User: The target is dephospho-CoA kinase from Companilactobacillus.

Target sequence: MSKVYGLTGGIAAGKTTVLEIFKELGCNIYDADQVARDVVKPGSIGLKKITKQFSKNVLLEDGQLNRKKLGRIVFSDARQLKILNSITGPIIRKQIVDMIDKMKQDSSNTINIFEIQLLFESSYEKYFNATIAVYIEPEVQLTRLIKRNNLSKQAAQDKIDAQMPMEGKKRLADYVIDNSQDIDSLKVQISKLLKQL

Starting minibinder: MTEAEKILEELKELKRRLREVEGKDPEEEDRLDDEIYETEMKYYKVNFGEDFDQDDWLEELLMVDLEKVLKVNAEFAKFLRLVKEIQDV

Computed backbone of the complex, before any changes:
Amino acid sequence: MSKVYGLTGGIAAGKTTVLEIFKELGCNIYDADQVARDVVKPGSIGLKKITKQFSKNVLLEDGQLNRKKLGRIVFSDARQLKILNSITGPIIRKQIVDMIDKMKQDSSNTINIFEIQLLFESSYEKYFNATIAVYIEPEVQLTRLIKRNNLSKQAAQDKIDAQMPMEGKKRLADYVIDNSQDIDSLKVQISKLLKQL
Amino acid sequence: MTEAEKILEELKELKRRLREVEGKDPEEEDRLDDEIYETEMKYYKVNFGEDFDQDDWLEELLMVDLEKVLKVNAEFAKFLRLVKEIQDV
Repeated sequence: MSKVYGLTGGIAAGKTTVLEIFKELGCNIYDADQVARDVVKPGSIGLKKITKQFSKNVLLEDGQLNRKKLGRIVFSDARQLKILNSITGPIIRKQIVDMIDKMKQDSSNTINIFEIQLLFESSYEKYFNATIAVYIEPEVQLTRLIKRNNLSKQAAQDKIDAQMPMEGKKRLADYVIDNSQDIDSLKVQISKLLKQL
Repeated sequence: MTEAEKILEELKELKRRLREVEGKDPEEEDRLDDEIYETEMKYYKVNFGEDFDQDDWLEELLMVDLEKVLKVNAEFAKFLRLVKEIQDV
């Protein structure tokens, strides 16, 4: 029976590197951001509902969502932002849950890793066989964010402070992958974890 | 005045000018609409950093349970406050 694990982690924790290693070791990788894009593609029920609410003016000539026009509406109008979220949030959640249920019914012994950035904040943890948090030490997180985003130390710290603390995600997750060290250490951790999944 | 306060003052003036030409000068309306949009993006960038990207934020907002996330995530709470500030200018 296939198993499905939710993966999350803090800003600058290195989730992409972790996911690449899981993929190299034979896991299937899924990304909630890709699901969000799929539910608003041409022909989808999501795009039909958006068009009904916001008019065809939010479409490109080829029928794709004009993200610039939609963003301009909802980034300057809090009521319209909430209406958009009330349309898309439930559709995306249902699609993710349906994908997870289908994976769990698969008779293969495949391991599926489903990345969701706000996994705990959006209460997705209950749908998975277990959850995985990618963790890094606070000083490593700060250093990586400063370098990655060309930020001042204070600006990077402000971004970290605005999110759920890494210690909170570590406490909530069933498994923790520590990406504070080098890639060889990371590969060893992931290989050991896969034996337990 | 802070940079953020200067940007809001600029946005107020642009919106005032837009109201003056609304229904009278379509080309100036379009130009002012674009300038308002660019000024709004400057406001988000001064508050979130130069790496702010509207498309990235839109993708996140499409998939979250916004009511739940606002209660536990200060970044989204700040974002909604900025949307309201821009709206009320």

Model: All structures and binding outcomes here are computational predictions, and none has been measured.

User: If D51Y is made in the binder, does binding suffer?

Model: Yes, predicted binding suffers badly. Asp51, in a binder loop, hydrogen-bonds to target Asn149 and forms a salt bridge with target Lys159. Tyrosine loses both and only grazes target Gln117, suggesting that this spot suits a short, polar side chain. The starting sequence remains the working design.

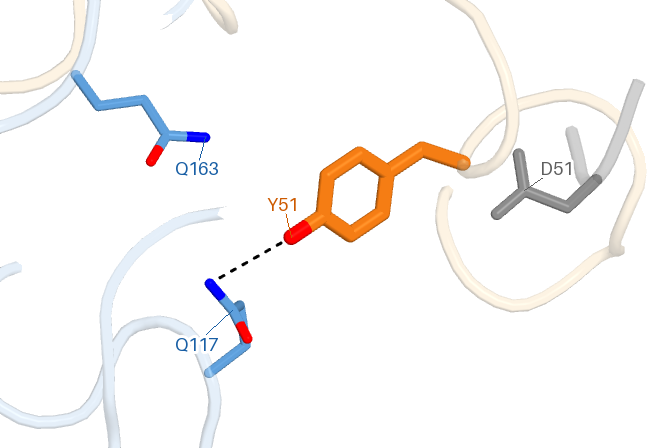
D51Y near target Gln117 and Gln163, with the old binder laid onto the new pose; the old side chain is gray, the new one orange and target residues blue. In every panel, a dashed line is a polar contact in that particular model; the discussion ignores those that don't recur across predictions.

User: Could D55E, N73R and I86Y together weaken the interaction?

Model: Yes, they are expected to weaken it. Glu55 reaches further onto target Arg67, Arg73 gains a salt bridge from its loop to target Glu121, and Tyr86 keeps isoleucine's contact with target Ser76. These contacts don't explain the decline, and no single change can be blamed. All are dropped.

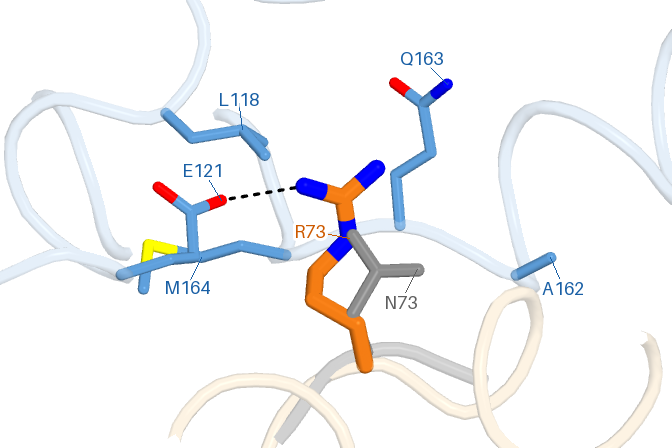
N73R among target Leu118, Glu121, Ala162, Gln163 and Met164.

User: Does F48L make the binder bind better?

Model: No, it is predicted to bind far worse. Residue 48, in helix 2, hydrogen-bonds to target Lys159 through its backbone before and after the change. The aromatic ring may support the binder's own fold, though the contacts don't establish that. Phe48 stays.

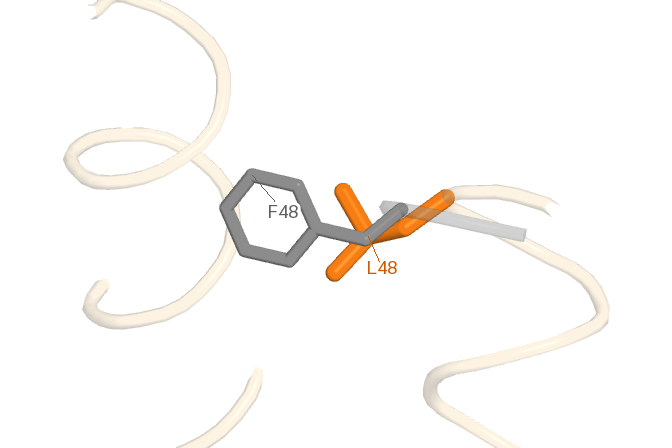
F48L, with no target residue close enough to be drawn.

User: What would you expect L80R to do to binding strength?

Model: I would expect a large drop. Leu80, in helix 5, rests against target Lys82, whereas arginine lies against target Ala78. Leucine can sit along a lysine's hydrocarbon stem, while another positive charge is plausibly unwelcome there. Leu80 stays.

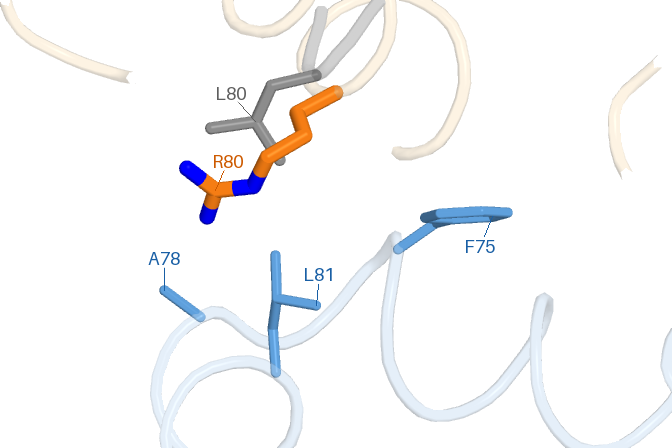
L80R near target Phe75, Ala78 and Leu81, with the old binder laid onto the new pose.

User: Is the target bound less tightly after L66Y?

Model: No, about equally tightly in the prediction. Leu66, in helix 4, touches target Asn85 and makes a backbone hydrogen bond to it. Tyrosine instead meets target Ala78, Leu81 and Lys82, perhaps an even trade. Binder Tyr44 also loses its hold on target Phe75, so that loss, seen in several steps, need not be costly. The working design keeps Leu66.

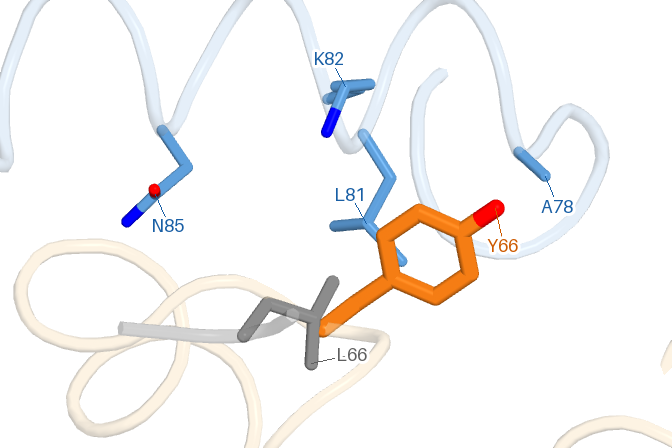
L66Y beside target Ala78, Leu81, Lys82 and Asn85.

User: Following D51Y, F52L and E60R, how does the binder compare with the working design?

Model: Its predicted binding is far worse. Originally Asp51 engages target Asn149 and Lys159, Phe52 leans on target Phe75, and Glu60 sits by target Asp33 and Leu118. The variant cannot be placed reliably, so its contacts are unknown. D51Y is damaging alone and could account for the result. Nothing carries forward.

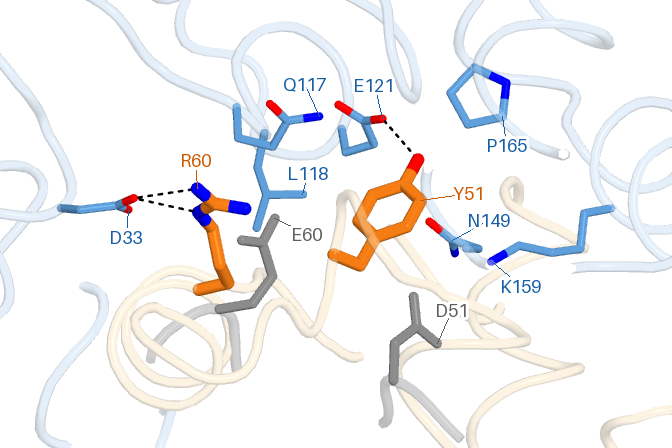
E60R and D51Y with target residues including Asp33, Leu118, Asn149 and Lys159.

User: If A74M is made, does binding suffer?

Model: Yes, modelled binding suffers. Ala74, in helix 5, nestles against target Ala162, and their backbones share a hydrogen bond. Methionine keeps both interactions and finds no new partner, so the contacts leave the loss unexplained. Its bulk may be awkward where the backbones come so close. Ala74 stays.

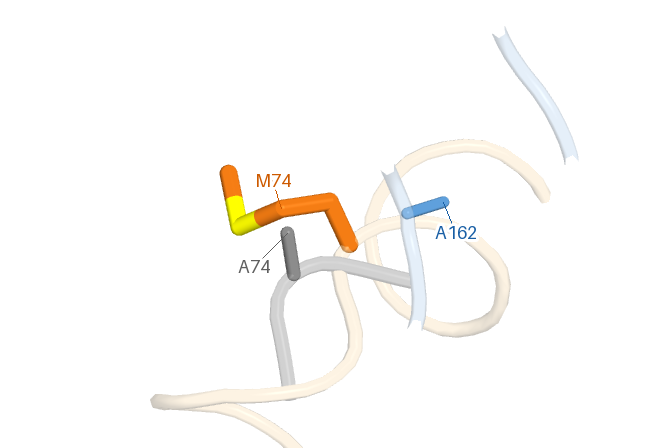
A74M beside target Ala162.

User: Could D51W, D55K and Q87V weaken the interaction?

Model: Yes, the prediction is much weaker, with no dependable bound arrangement. Tryptophan removes the charge paired with target Lys159, lysine puts a positive charge near target Arg67, and valine cannot make Gln87's hydrogen bond to the backbone of target Ala78. Any of these could contribute, and none is kept.

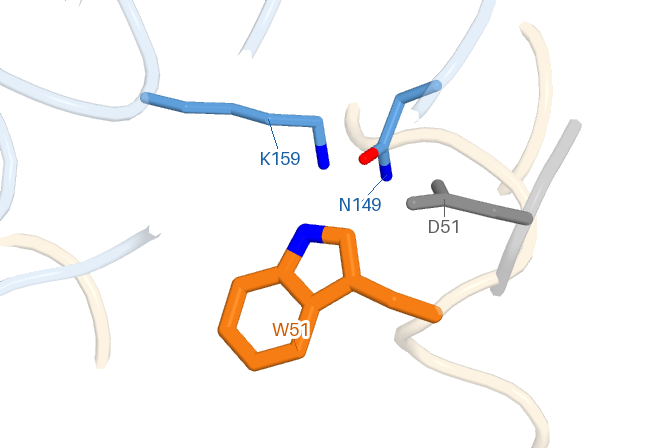
D51W near target Asn149 and Lys159, with the variant laid onto the earlier design's pose.

User: Does Q87E improve binding?

Model: No, computed binding falls sharply. Gln87, in helix 5, lies against target Asp77 and hydrogen-bonds to the backbone of target Ala78. Glutamate loses both and merely brushes target Ser76. Though similar in shape, it cannot donate a hydrogen bond, and Asp77 probably repels it. Gln87 stays.

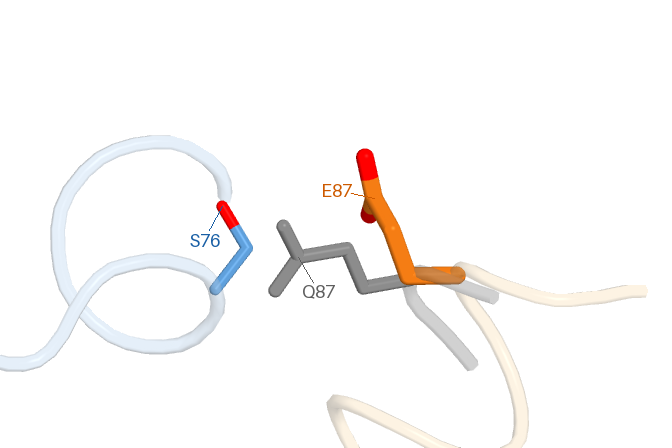
Q87E near target Ser76, with the old binder laid onto the new pose.

User: What do you expect from Y44R, D51A and F52I, if anything?

Model: I expect much weaker binding. In the working design, Tyr44 and Phe52 both contact target Phe75, and Asp51 holds target Asn149 and Lys159. The variant's placement is too uncertain to read. Removing aromatic rings and a polar anchor together may strip away too much support, but their shares cannot be separated. The set is dropped.

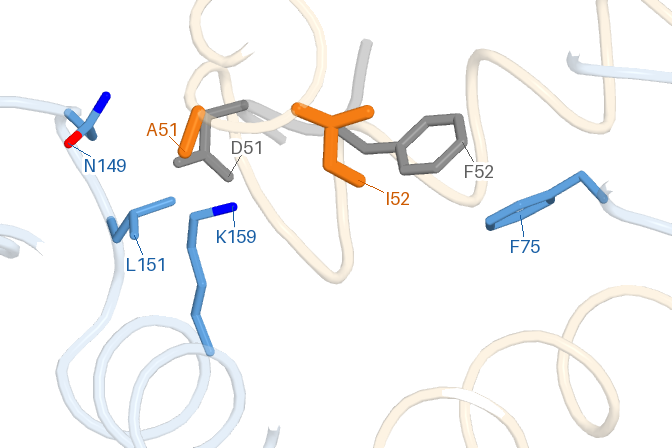
D51A and F52I with target Phe75, Asn149, Leu151 and Lys159.

User: Is the target held less tightly after D51N, L61F and F79Y?

Model: Yes, less tightly, as modelled. Asn51 keeps the hydrogen bond to target Asn149 but, being neutral, loses the salt bridge to target Lys159. Phe61 retains leucine's contacts with target Phe75, Leu81 and Asn85, and Tyr79 still meets Phe75. Either lost charge or added bulk could be responsible. None is adopted.

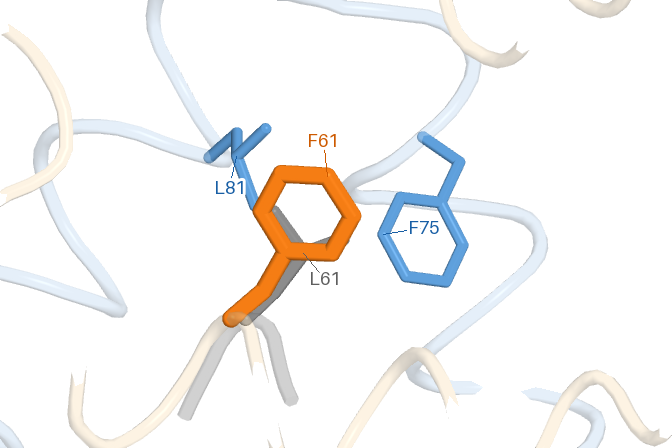
L61F against target Phe75 and Leu81.

User: Following E75Q, how does binding compare with the working design?

Model: It is predicted to be worse. Binder Glu75, in helix 5, shares a backbone hydrogen bond with target Ala162. Glutamine touches Ala162 and target Lys159 but lacks that bond. Removing negative charge near the lysine may shift the local fit. Glu75 stays.

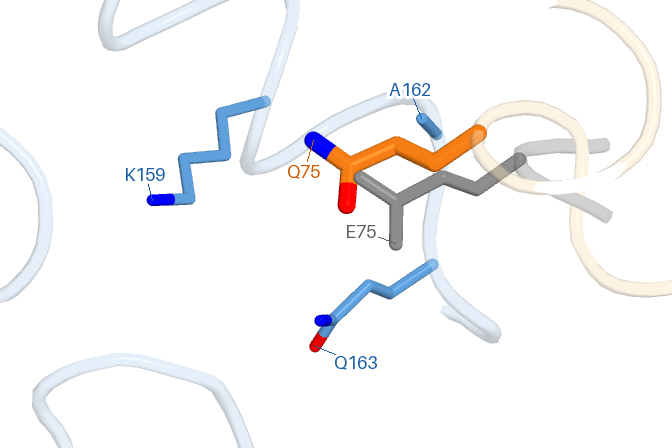
E75Q near target Lys159, Ala162 and Gln163.

User: If E60L, F76N and F79I are made, does binding suffer?

Model: Yes, severely in the prediction, and no trustworthy pose emerges. Glu60 and Phe76 originally contact target Leu118, and Phe79 contacts target Phe75. Leucine should relieve Glu60's repulsion with target Asp33, but losing the helix 5 rings may outweigh that. This step isolates none of the changes, and all are discarded.

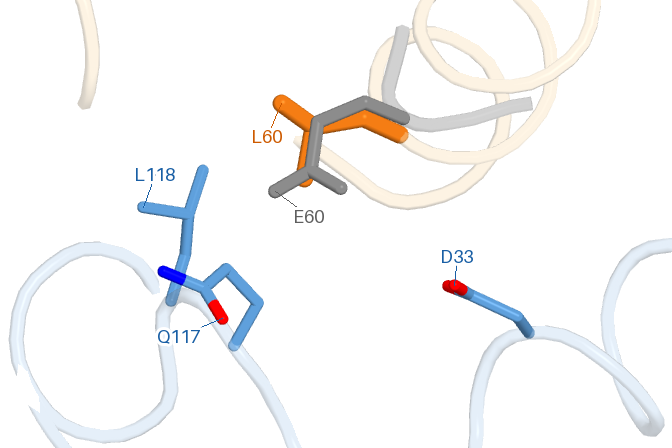
E60L near target Asp33, Gln117 and Leu118.

User: Could V64A weaken the interaction?

Model: Unlikely; it is predicted to strengthen it. In the loop after helix 3, alanine gives up valine's contact with target Leu118 but keeps the backbone hydrogen bond to target Asn85. Salt bridges appear from binder Asp55 to target Arg67 and from binder Asp65 to target Arg93, although binder Leu61 leaves target Phe75. The smaller side chain may let this region settle differently. V64A joins the working design.

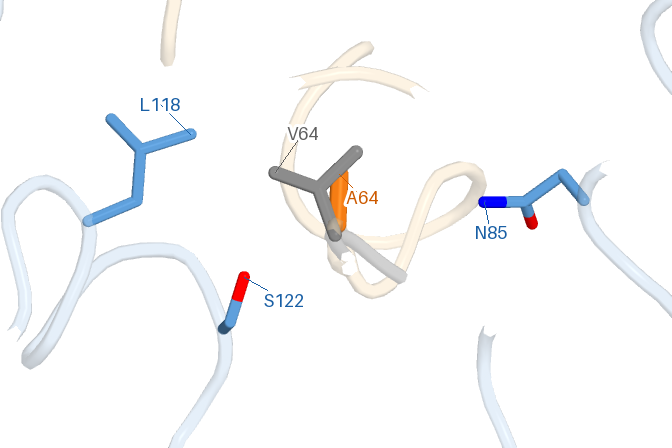
V64A with target Asn85, Leu118 and Ser122.

User: Does adding A74P make it bind better?

Model: No, predicted binding is far worse. Proline still touches target Ala162, but alanine's backbone hydrogen bond to it disappears. Proline has no backbone NH and tends to distort helices, a likely explanation. Alanine, which also outperforms methionine here, stays.

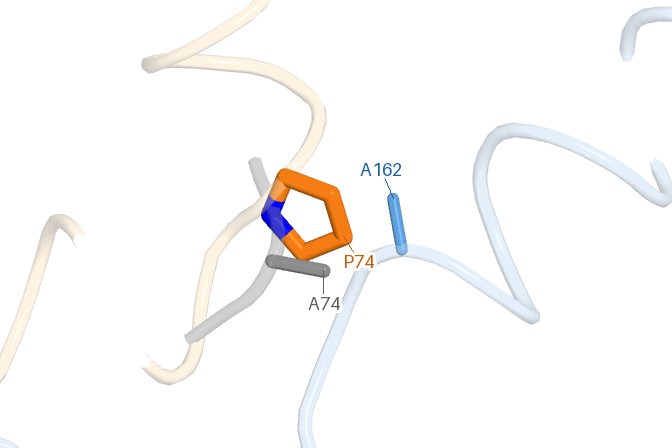
A74P beside target Ala162.

User: What would you expect E40R, D51R and L66I to do?

Model: I would expect them to weaken binding greatly. Arg40, in helix 2, turns a glancing contact with target Ser76 into a hydrogen bond. Arg51 abandons target Asn149 and Lys159 for target Ile11, while Ile66 keeps target Asn85 but loses target Lys82. Charge reversal beside Lys159 is a plausible cause, though it isn't isolated. None carries forward.

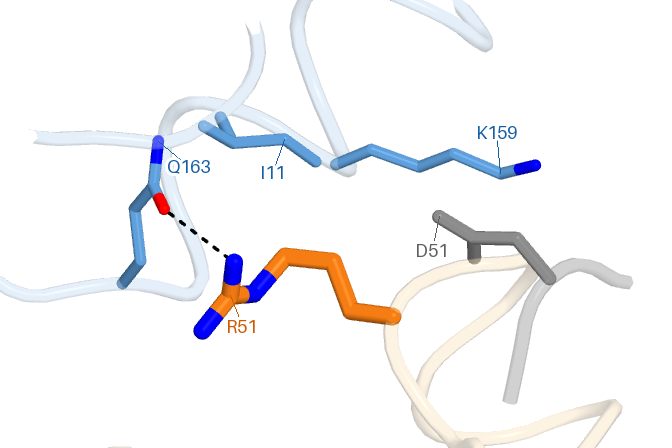
D51R near target Ile11, Lys159 and Gln163, with the old binder laid onto the new pose.

User: Is the target bound less tightly after K68A?

Model: Yes, far less tightly, by prediction. Binder Lys68, in helix 4, lies against target Ser123 and hydrogen-bonds to it, whereas alanine only skims target Glu121. The binder's Asp51 also loses its salt bridge to target Lys159. Lysine's reach and polar tip seem to matter, and it stays.

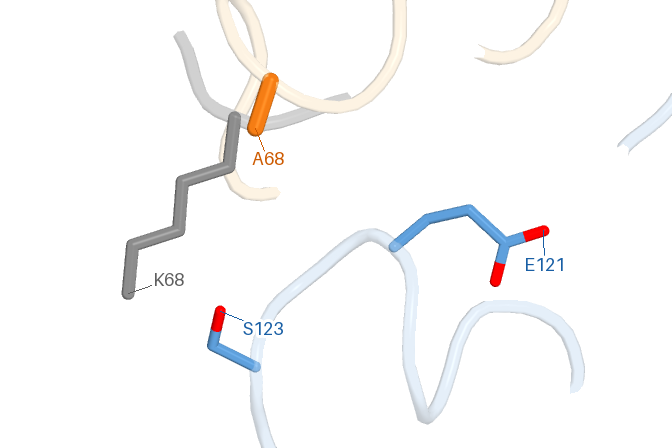
K68A near target Glu121 and Ser123.

User: Following E59T, L62M and M63I, how does the binder compare with the working design?

Model: It is predicted to bind better. All three sit in helix 3. Thr59 gives up glutamate's salt bridges with target Arg37 and Arg67, but hydrogen-bonds to Arg67 and removes a like charge beside target Asp33. Binder Asp55 picks up the bridge to Arg37.

Met62 keeps leucine's contacts with target Leu84, Thr88 and Gly89 and also reaches target Val40. Ile63 retains target Ala32 and Ile92 while exchanging Asp33 for target Ala36. Less repulsion and a closer nonpolar fit may both help, but the credit belongs to the set, which joins the working design.

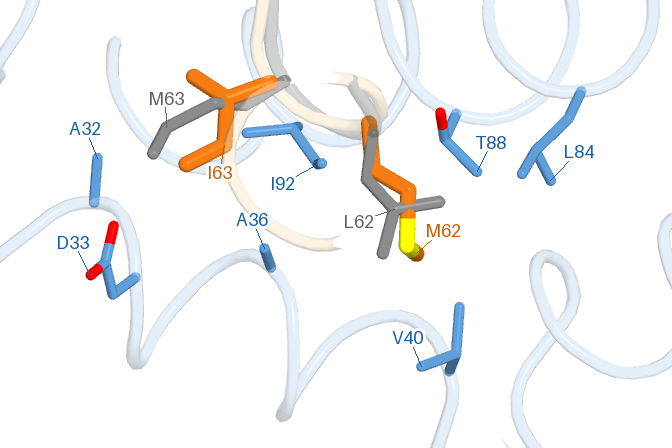
L62M and M63I among target Ala32, Asp33, Ala36, Val40, Leu84, Thr88 and Ile92.

User: Which design is best overall, and what does this target want from a binder?

Model: The best carries E59T, L62M, M63I and V64A. It is predicted to bind far better than the start, with a confidently modelled interface.

Final sequence: MTEAEKILEELKELKRRLREVEGKDPEEEDRLDDEIYETEMKYYKVNFGEDFDQDDWLTELMIADLEKVLKVNAEFAKFLRLVKEIQDV

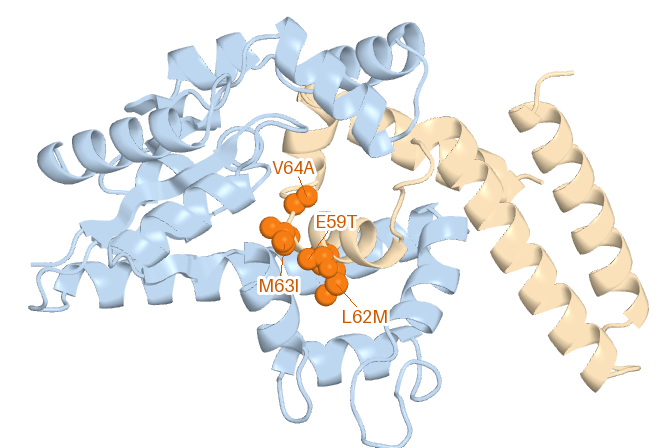
The whole final complex, with the target pale blue, the binder pale orange and side chains that differ from the start as orange spheres.

The predictions favor an aromatic and nonpolar surface around target Phe75, including binder Tyr44, Phe52, Trp57, Leu58, Phe79 and Val83, though none is tested alone. Met62 and Ile63 fill the nonpolar patch around target Ala36, Val40, Leu84 and Ile92, flanked by a neutral Thr59 and a small Ala64.

Around these, the favored design sets binder acids against target arginines: Asp34 with Arg72, Asp55 with Arg37 and Arg67, and Asp65 with Arg93. Binder Asp51, Lys68 and Gln87 hydrogen-bond to target Asn149, Ser123 and the Ala78 backbone, respectively. Every step replacing Asp51 fares worse, although its salt bridge is absent from the final model.

The predictions also favor keeping binder Phe48 and Leu80, along with Ala74 and Glu75 for backbone pairing with target Ala162. They argue against bulk or proline at binder position 74, a shortened side chain at 68, a positive charge at 80 and a negative charge at 87.